# Substitutions in a minibinder against RNA 2',3'-cyclic phosphodiesterase

The target was RNA 2',3'-cyclic phosphodiesterase from a Verrucomicrobiales bacterium.

Target sequence: MSGERIRCFVALDLPGAFRDEATRVQAALRERDLFHGRYTARTNIHLTLKFLGELTPGQVKQAAVVLRGIRFPVCEVRLGGAGMFAPRIIWLKLVGADFFQARVDSELAAWFEPEARFMGHLTIARIKSARDPVALASAVEGLEIAPLTGPANSCSLFRSVLNPEGPRYELLERFEFCHD

Starting binder sequence: MTEEEVKKIAEEAREIMKELYEAFGVKIPNSFPFPPPYEVPLDEKYIKLLIEWLKAMLKKLKEEMQ

Computed backbone of the complex, before any changes:
Amino acid sequence: MSGERIRCFVALDLPGAFRDEATRVQAALRERDLFHGRYTARTNIHLTLKFLGELTPGQVKQAAVVLRGIRFPVCEVRLGGAGMFAPRIIWLKLVGADFFQARVDSELAAWFEPEARFMGHLTIARIKSARDPVALASAVEGLEIAPLTGPANSCSLFRSVLNPEGPRYELLERFEFCHD
Amino acid sequence: MTEEEVKKIAEEAREIMKELYEAFGVKIPNSFPFPPPYEVPLDEKYIKLLIEWLKAMLKKLKEEMQ
């Protein structure tokens, strides 16, 4: 039996302003007071490219070797509108990650199934309950999000540690994209 | 739960969403396709919760019309 298991995922590293805009949108939602739930902590706002699950240390090393070998150009990404995985999640769309996500799936195919139903997004809130689901859906549809664009220069392999206050993410390794 | 079973249950959700839009102009913002498994497991519990939520929306809107 393997010893330690490490809960891991691969994330796209975001341009600097994307988390700031997500935090502004969270504040706008909070002012509306339309649901009870938890807002994603600023430091946890991220785009998951691939969830790897519970890995042994050897499997983590193998995933890192594969990711290190990927040559990929810097990605231009754009922040899009808000939406829901109703009734649980509010998110902001992130456009521009699909080709790299597909590459990560392809390169890891010997060990991992491709991500089911991948859509680039930043989770900003998790909903426990809402008294007026119609008002909440309308408010989310009406959110104004700055149309930010910028380069994603790298991706990162993270460890996820569950805490009572929510997950904490530890950077295991960062993988830089190629300029030209 | 198989992908075919998920598709059948998702058809009920889509029908309710269609009625919300056609009768009341209400859209669930960018709600499909269903979430990746690591966000929310796509299982019977989640789908029932979604349908219950959609039915509550529809009920409220129908009552307000009267």

All structures and binding effects were computed rather than measured, and may be mistaken.

## Trial 1: Y46H/M57H

The Y46H/M57H variant was predicted to bind much less tightly than the starting binder, the initial working design. In the binder's second helix, Y46 had hydrogen-bonded to the backbone of target A86 and lain against A86, P87 and R88, while M57 met target P133 and V134. The variant could not be placed reliably, perhaps because histidine lacks tyrosine's reach and methionine's nonpolar character.

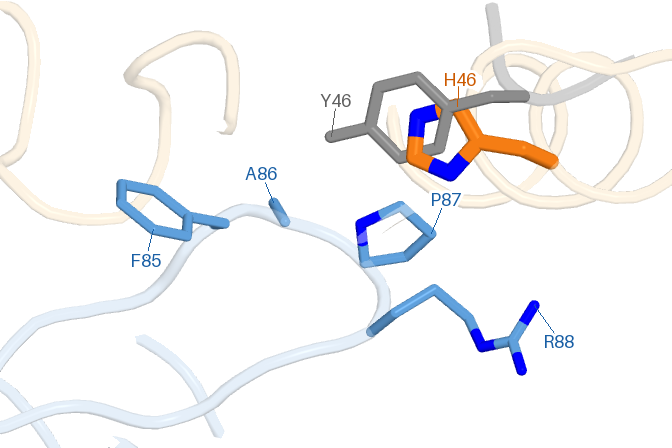
Y46H near target F85, A86, P87 and R88, with the old side chain gray, the new one orange and target residues blue. The close-ups each come from a single predicted structure, whose polar contacts are dashed; a bond that most other predictions lack is treated as absent in the text.

## Trial 2: L50D/M57Y

The L50D/M57Y variant was expected to associate less readily than the working design. Binder L50 had covered target A86 and P87, a surface probably ill suited to a charge, and tyrosine brought a rigid ring in place of flexible M57. No dependable pose emerged to separate these effects.

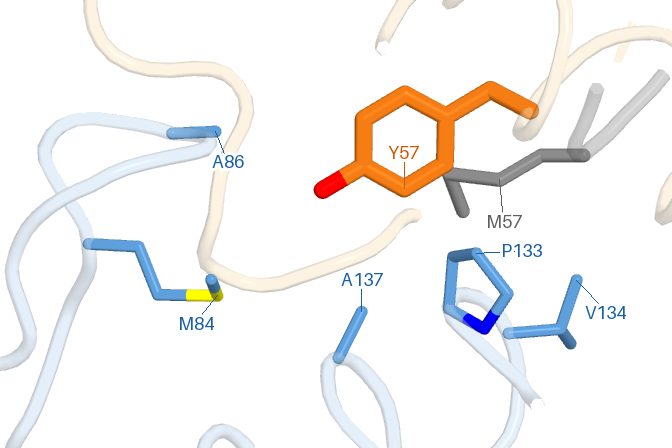
M57Y, with the variant laid onto the earlier pose, near target M84, A86, P133, V134 and A137.

## Trial 3: S31L/W53F

With S31L/W53F, predicted binding went up, and the variant became the working design. In the binder's loop, S31 had only grazed target M84, whereas L31 formed a backbone-to-backbone hydrogen bond with it and reached target E141. Binder F53 kept tryptophan's contacts with target M84, A86, P87 and P133, although binder N30 left target W91. Better seating of the loop may explain the gain, but neither substitution was tested alone.

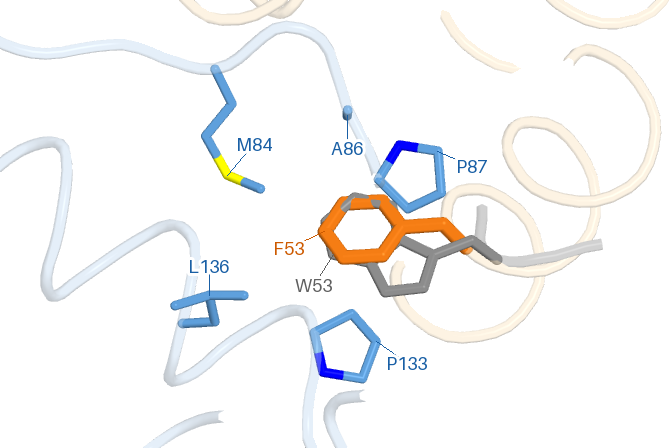
W53F among target M84, A86, P87, P133 and L136.

## Trial 4: P33S/Y46D

Judged against the working design, the P33S/Y46D variant's modelled hold was far looser. The binder's loop residue P33 had nestled against target F85, W91 and M119. Both substitutions traded a ring for a small polar group, plausibly giving up hydrophobic contact, and the complex could not be modelled with confidence.

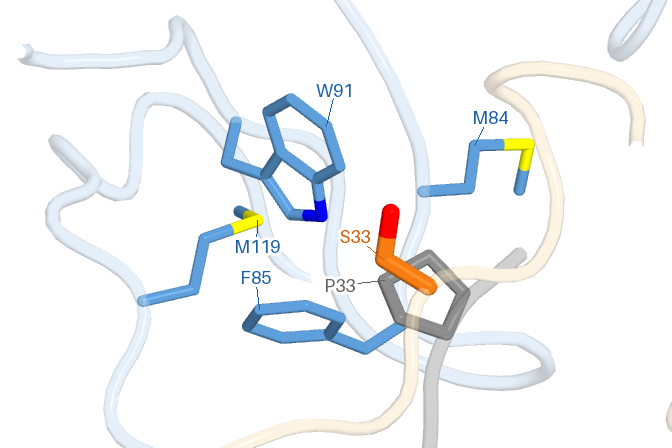
P33S near target M84, F85, W91 and M119.

## Trial 5: V40I/M57H

Introducing V40I/M57H decreased the binder's predicted affinity. In the loop, I40 touched target R88 and I89 just as valine had. H57, however, retained only V134 from the target patch of P133, V134 and A137, making it the likelier cause. The bond between binder L31 and target M84 also disappeared, as did a salt bridge from binder K60 to target D132.

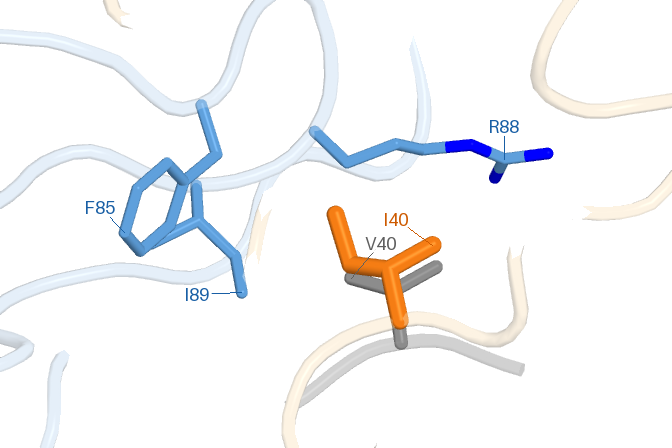
V40I beside target F85, R88 and I89.

## Trial 6: F24Q/M57H

The F24Q/M57H variant was expected to bind less tightly than the working design. Position 24, in the binder's first helix, made no lasting contact before or after. H57 again lost target P133 and A137, and binder L31 its backbone bond, despite added nonpolar contacts elsewhere. The repetition suggested that histidine fitted this hydrophobic patch poorly.

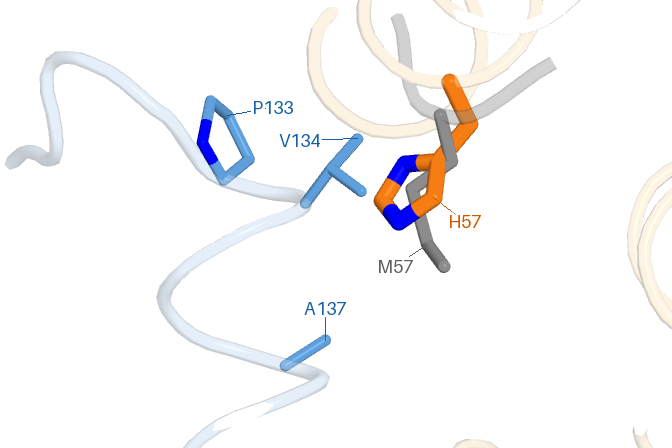
M57H facing target P133, V134 and A137.

## Trial 7: L31V/F34Y

The L31V/F34Y variant was predicted to associate less readily than the working design. Binder V31 touched target M84 and A86 but lacked leucine's backbone bond and E141 contact, while Y34 leaned on target R117, which phenylalanine had only brushed. Binder N30 regained target W91, but F32 left target A86 and P33 left target F85 and W91, suggesting an unfavorable shift of the loop.

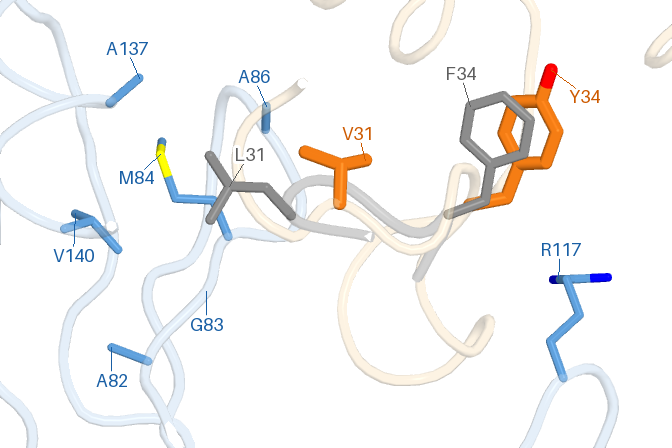
L31V/F34Y with target G83, M84, A86, R117, A137 and V140.

## Trial 8: P33L/E39M

For P33L/E39M, computed binding dropped sharply. The binder's loop residue E39 had hydrogen-bonded to target H121 and T123 and formed a salt bridge with R126. Methionine, lacking a carboxylate, only touched target I89. Binder L33 kept target F85 and W91 but lost M119, and L31's backbone bond broke. Loss of the polar network probably weighed most.

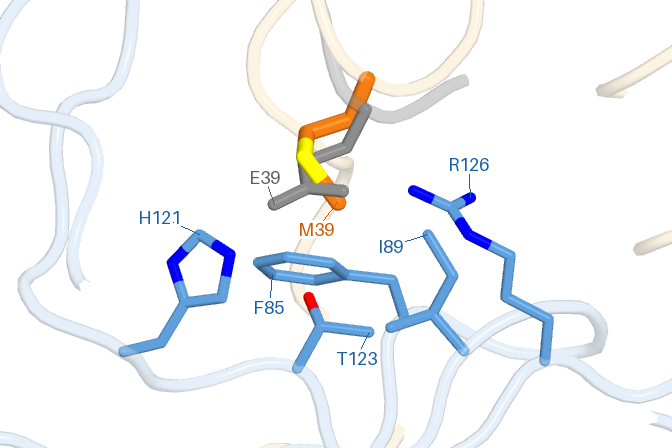
E39M near target F85, I89, H121, T123 and R126.

## Trial 9: V6Q/Y46L

The V6Q/Y46L variant's predicted hold was much looser than the working design's, and its pose was uncertain. V6, in the binder's first helix, had no steady contact with the target, which pointed to Y46L, although an effect on folding remained possible. Leucine is hydrophobic but cannot supply tyrosine's ring or its hydrogen bond to target A86.

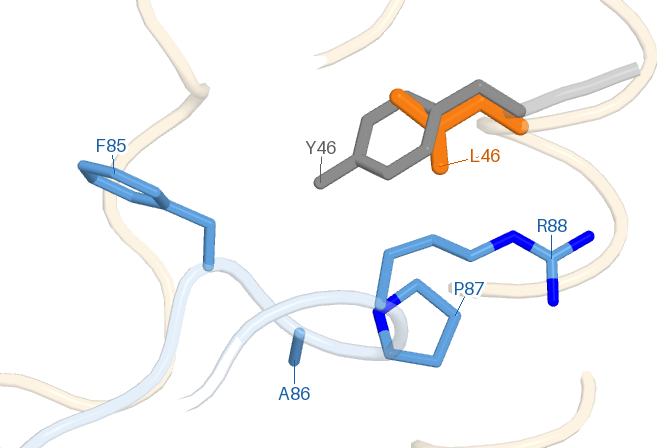
Y46L near target F85, A86, P87 and R88.

## Trial 10: L31Q/L42Y

Introducing L31Q/L42Y greatly decreased predicted affinity. Binder Q31 lost the backbone bond to target M84 and the E141 contact, and Y42 lacked even leucine's marginal contact with target R117. Binder P35, P37 and Y38 also lost interactions with target R117, A116 and E115, respectively, so the disturbance appeared to spread along the loop.

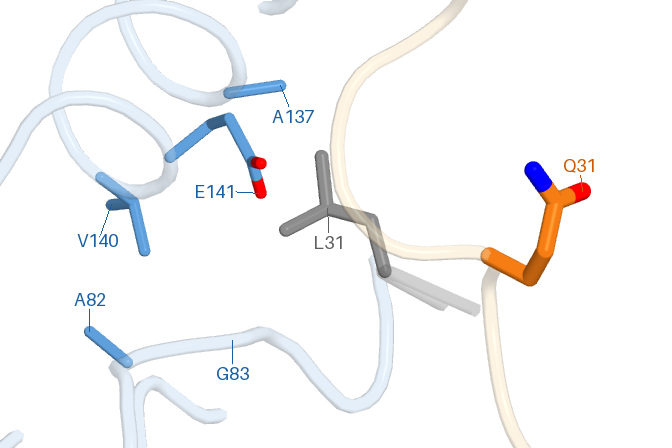
L31Q near target A82, G83, A137, V140 and E141.

## Trial 11: Y38D/Y46D

The Y38D/Y46D variant was expected to bind far less tightly than the working design. The binder's loop residue Y38 had rested against target T48, F51 and E115. Aspartate there removed an aromatic surface and may have been repelled by E115. With binder Y46 also replaced, no reliable pose was found, and Y38's share remained unclear.

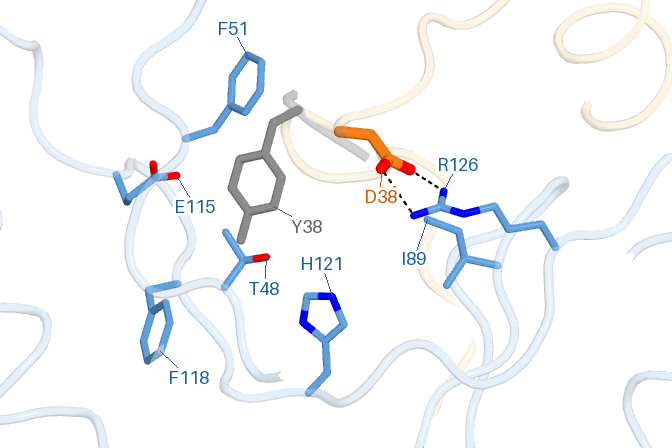
Y38D near target T48, F51, E115, H121 and R126.

## Trial 12: P35W/L42E

The P35W/L42E variant was predicted to associate less readily than the working design. Binder P35 had contacted target F85 and made a backbone hydrogen bond to R117. Tryptophan merely skimmed R117, and E42 found no partner. Binder P36 left target F85, and L31's backbone bond moved from target M84 to A86, hinting that proline had helped shape the loop.

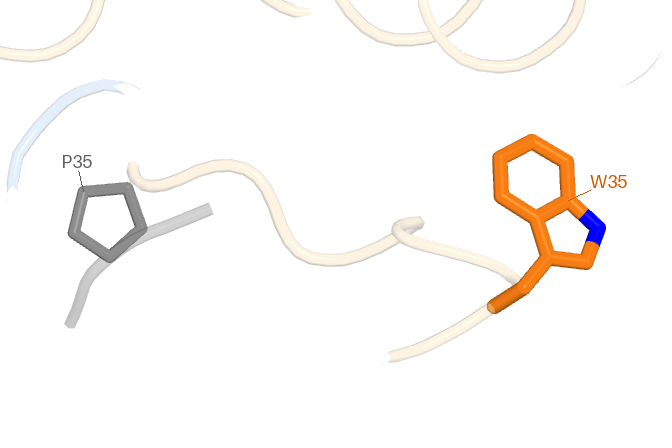
P35W, with the old binder laid onto the new pose and no target residue close enough to draw.

## Trial 13: L31F/P35K

With L31F/P35K, predicted binding fell steeply. Phenylalanine may have been too bulky for the binder's approach to target M84 and E141, while lysine removed proline's rigidity and added a positive charge near target R117. Without a trustworthy pose, both explanations remained tentative.

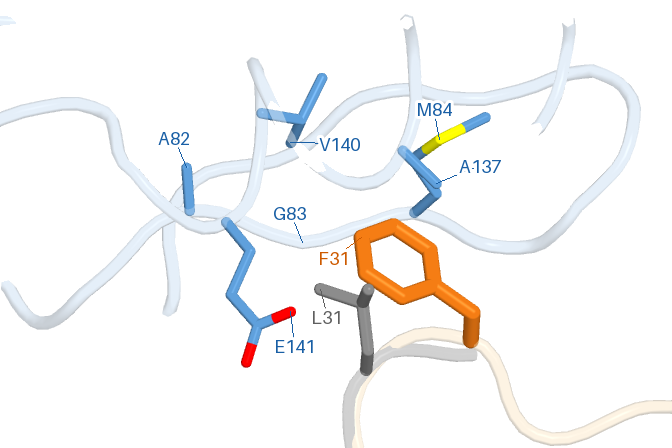
L31F near target G83, M84, A137, V140 and E141.

## Trial 14: P33Q/F53M

Judged against the working design, the P33Q/F53M variant's computed hold was looser. Binder Q33 kept target F85 and W91 but lost M119, and M53 kept target A86, P87 and P133 but lost M84. Binder L31 gained nonpolar contacts but lost its backbone bond. The original rings may have filled these sites more completely.

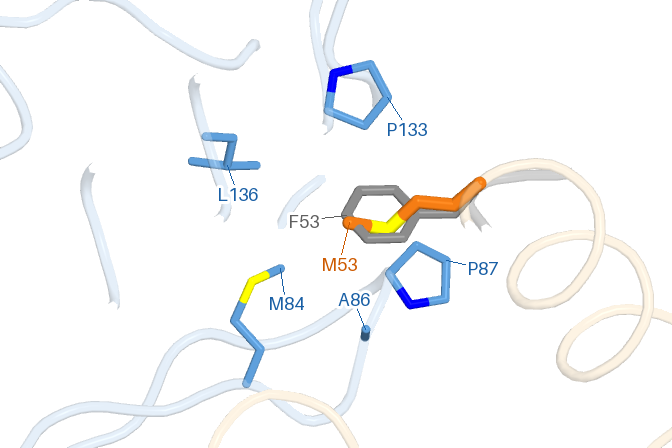
F53M among target M84, A86, P87, P133 and L136.

## Trial 15: Y21E/M65Q

Introducing Y21E/M65Q increased predicted affinity, and this variant became the working design. Neither position, in the binder's first and second helices respectively, contacted the target steadily before or after. Binder F24 newly met target A137 and S138, and V26 met target E141. Any effect was presumably indirect, and the contacts did not reveal its origin.

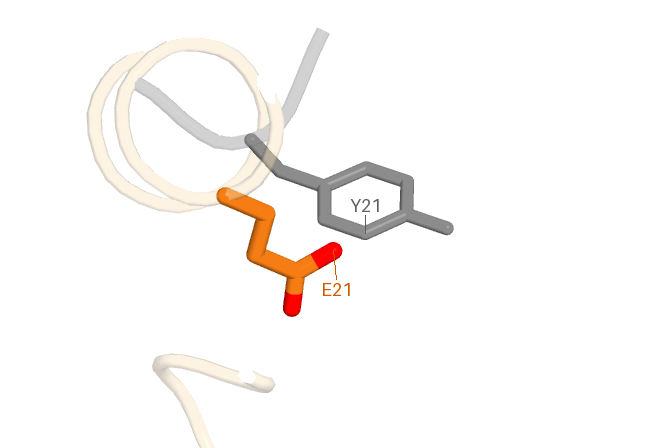
Y21E, with no target residue close enough to draw.

## Trial 16: F24T/K60Q

The F24T/K60Q variant was expected to bind more tightly than the working design and replaced it. In the binder's second helix, Q60 exchanged lysine's salt bridge with target D132 for a hydrogen bond and stayed against V134. Binder T24 gave up phenylalanine's contacts, V26 left target E141, and the backbone bond to target R117 passed from binder P35 to P36. These exchanges did not clearly explain the gain.

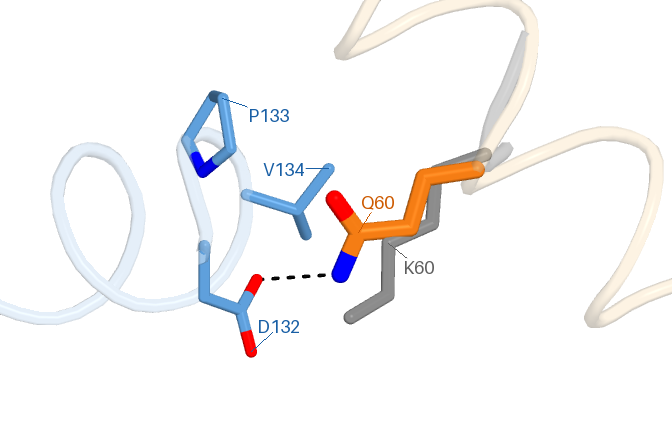
K60Q beside target D132, P133 and V134.

## Trial 17: P33A/P41E

The P33A/P41E variant was predicted to associate less readily than the working design. Binder A33 retained target F85, W91 and M119 and added a backbone bond to M84, while loop position 41 stayed free of steady contacts. Binder F53 lost target M84, and L31 gained target V140. The contacts offered little explanation, though removing prolines may have loosened the loop.

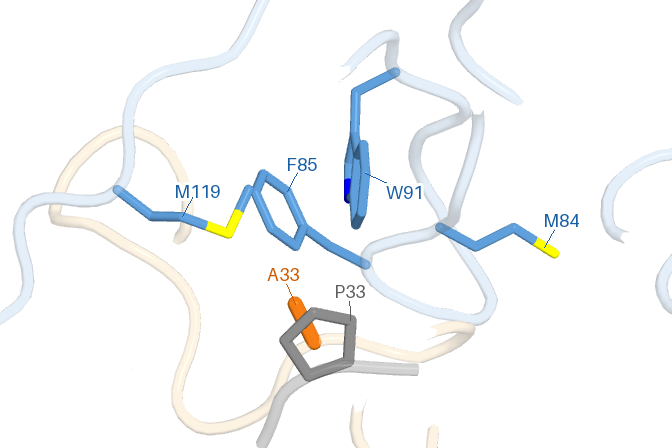
P33A near target M84, F85, W91 and M119.

## The final design

The best design came from trial 16 and carried Y21E/F24T/S31L/W53F/K60Q/M65Q. Its interface was modelled with confidence, and it was predicted to bind far more tightly than the starting binder.

Final binder sequence: MTEEEVKKIAEEAREIMKELEEATGVKIPNLFPFPPPYEVPLDEKYIKLLIEFLKAMLKQLKEEQQ

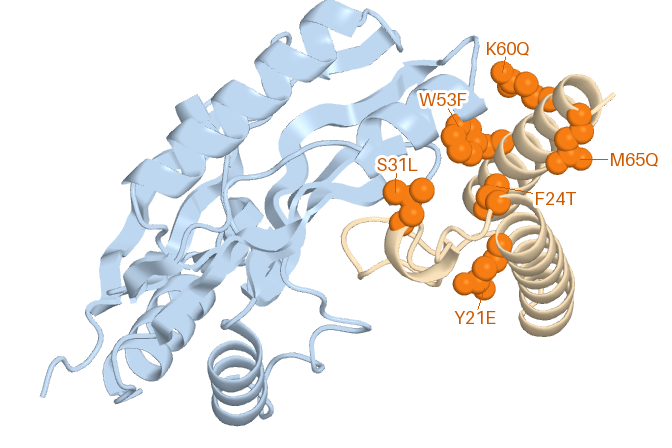
The final complex, with the target pale blue, the binder pale orange and side chains differing from the start as orange spheres.

## What the predictions favored

Because substitutions came in pairs, preferences at single positions were inferred. In the binder's loop, the predictions favored leucine at 31, with its backbone bonded to target M84, and prolines at 33 and 35, against target F85/W91/M119 and R117 respectively. They also favored an aromatic Y38 against target F51, and the E39 carboxylate engaging target H121, T123 and R126.

In the binder's second helix, they favored tyrosine at 46, able both to cover target A86 and to hydrogen-bond to its backbone. Every variant lacking it fared far worse. Nonpolar L50, aromatic F53 and flexible, nonpolar M57 suited the hydrophobic target surface formed by M84, A86, P87, P133, V134 and A137. Neutral, polar Q60 served beside target D132, so a salt bridge there appeared dispensable.

The predictions argued against replacing binder Y46 or E39, removing the loop prolines that were tested, or putting aspartate at 38 or 50 or histidine or tyrosine at 57. They also disfavored changes that broke L31's backbone bond to target M84, even when new contacts formed elsewhere.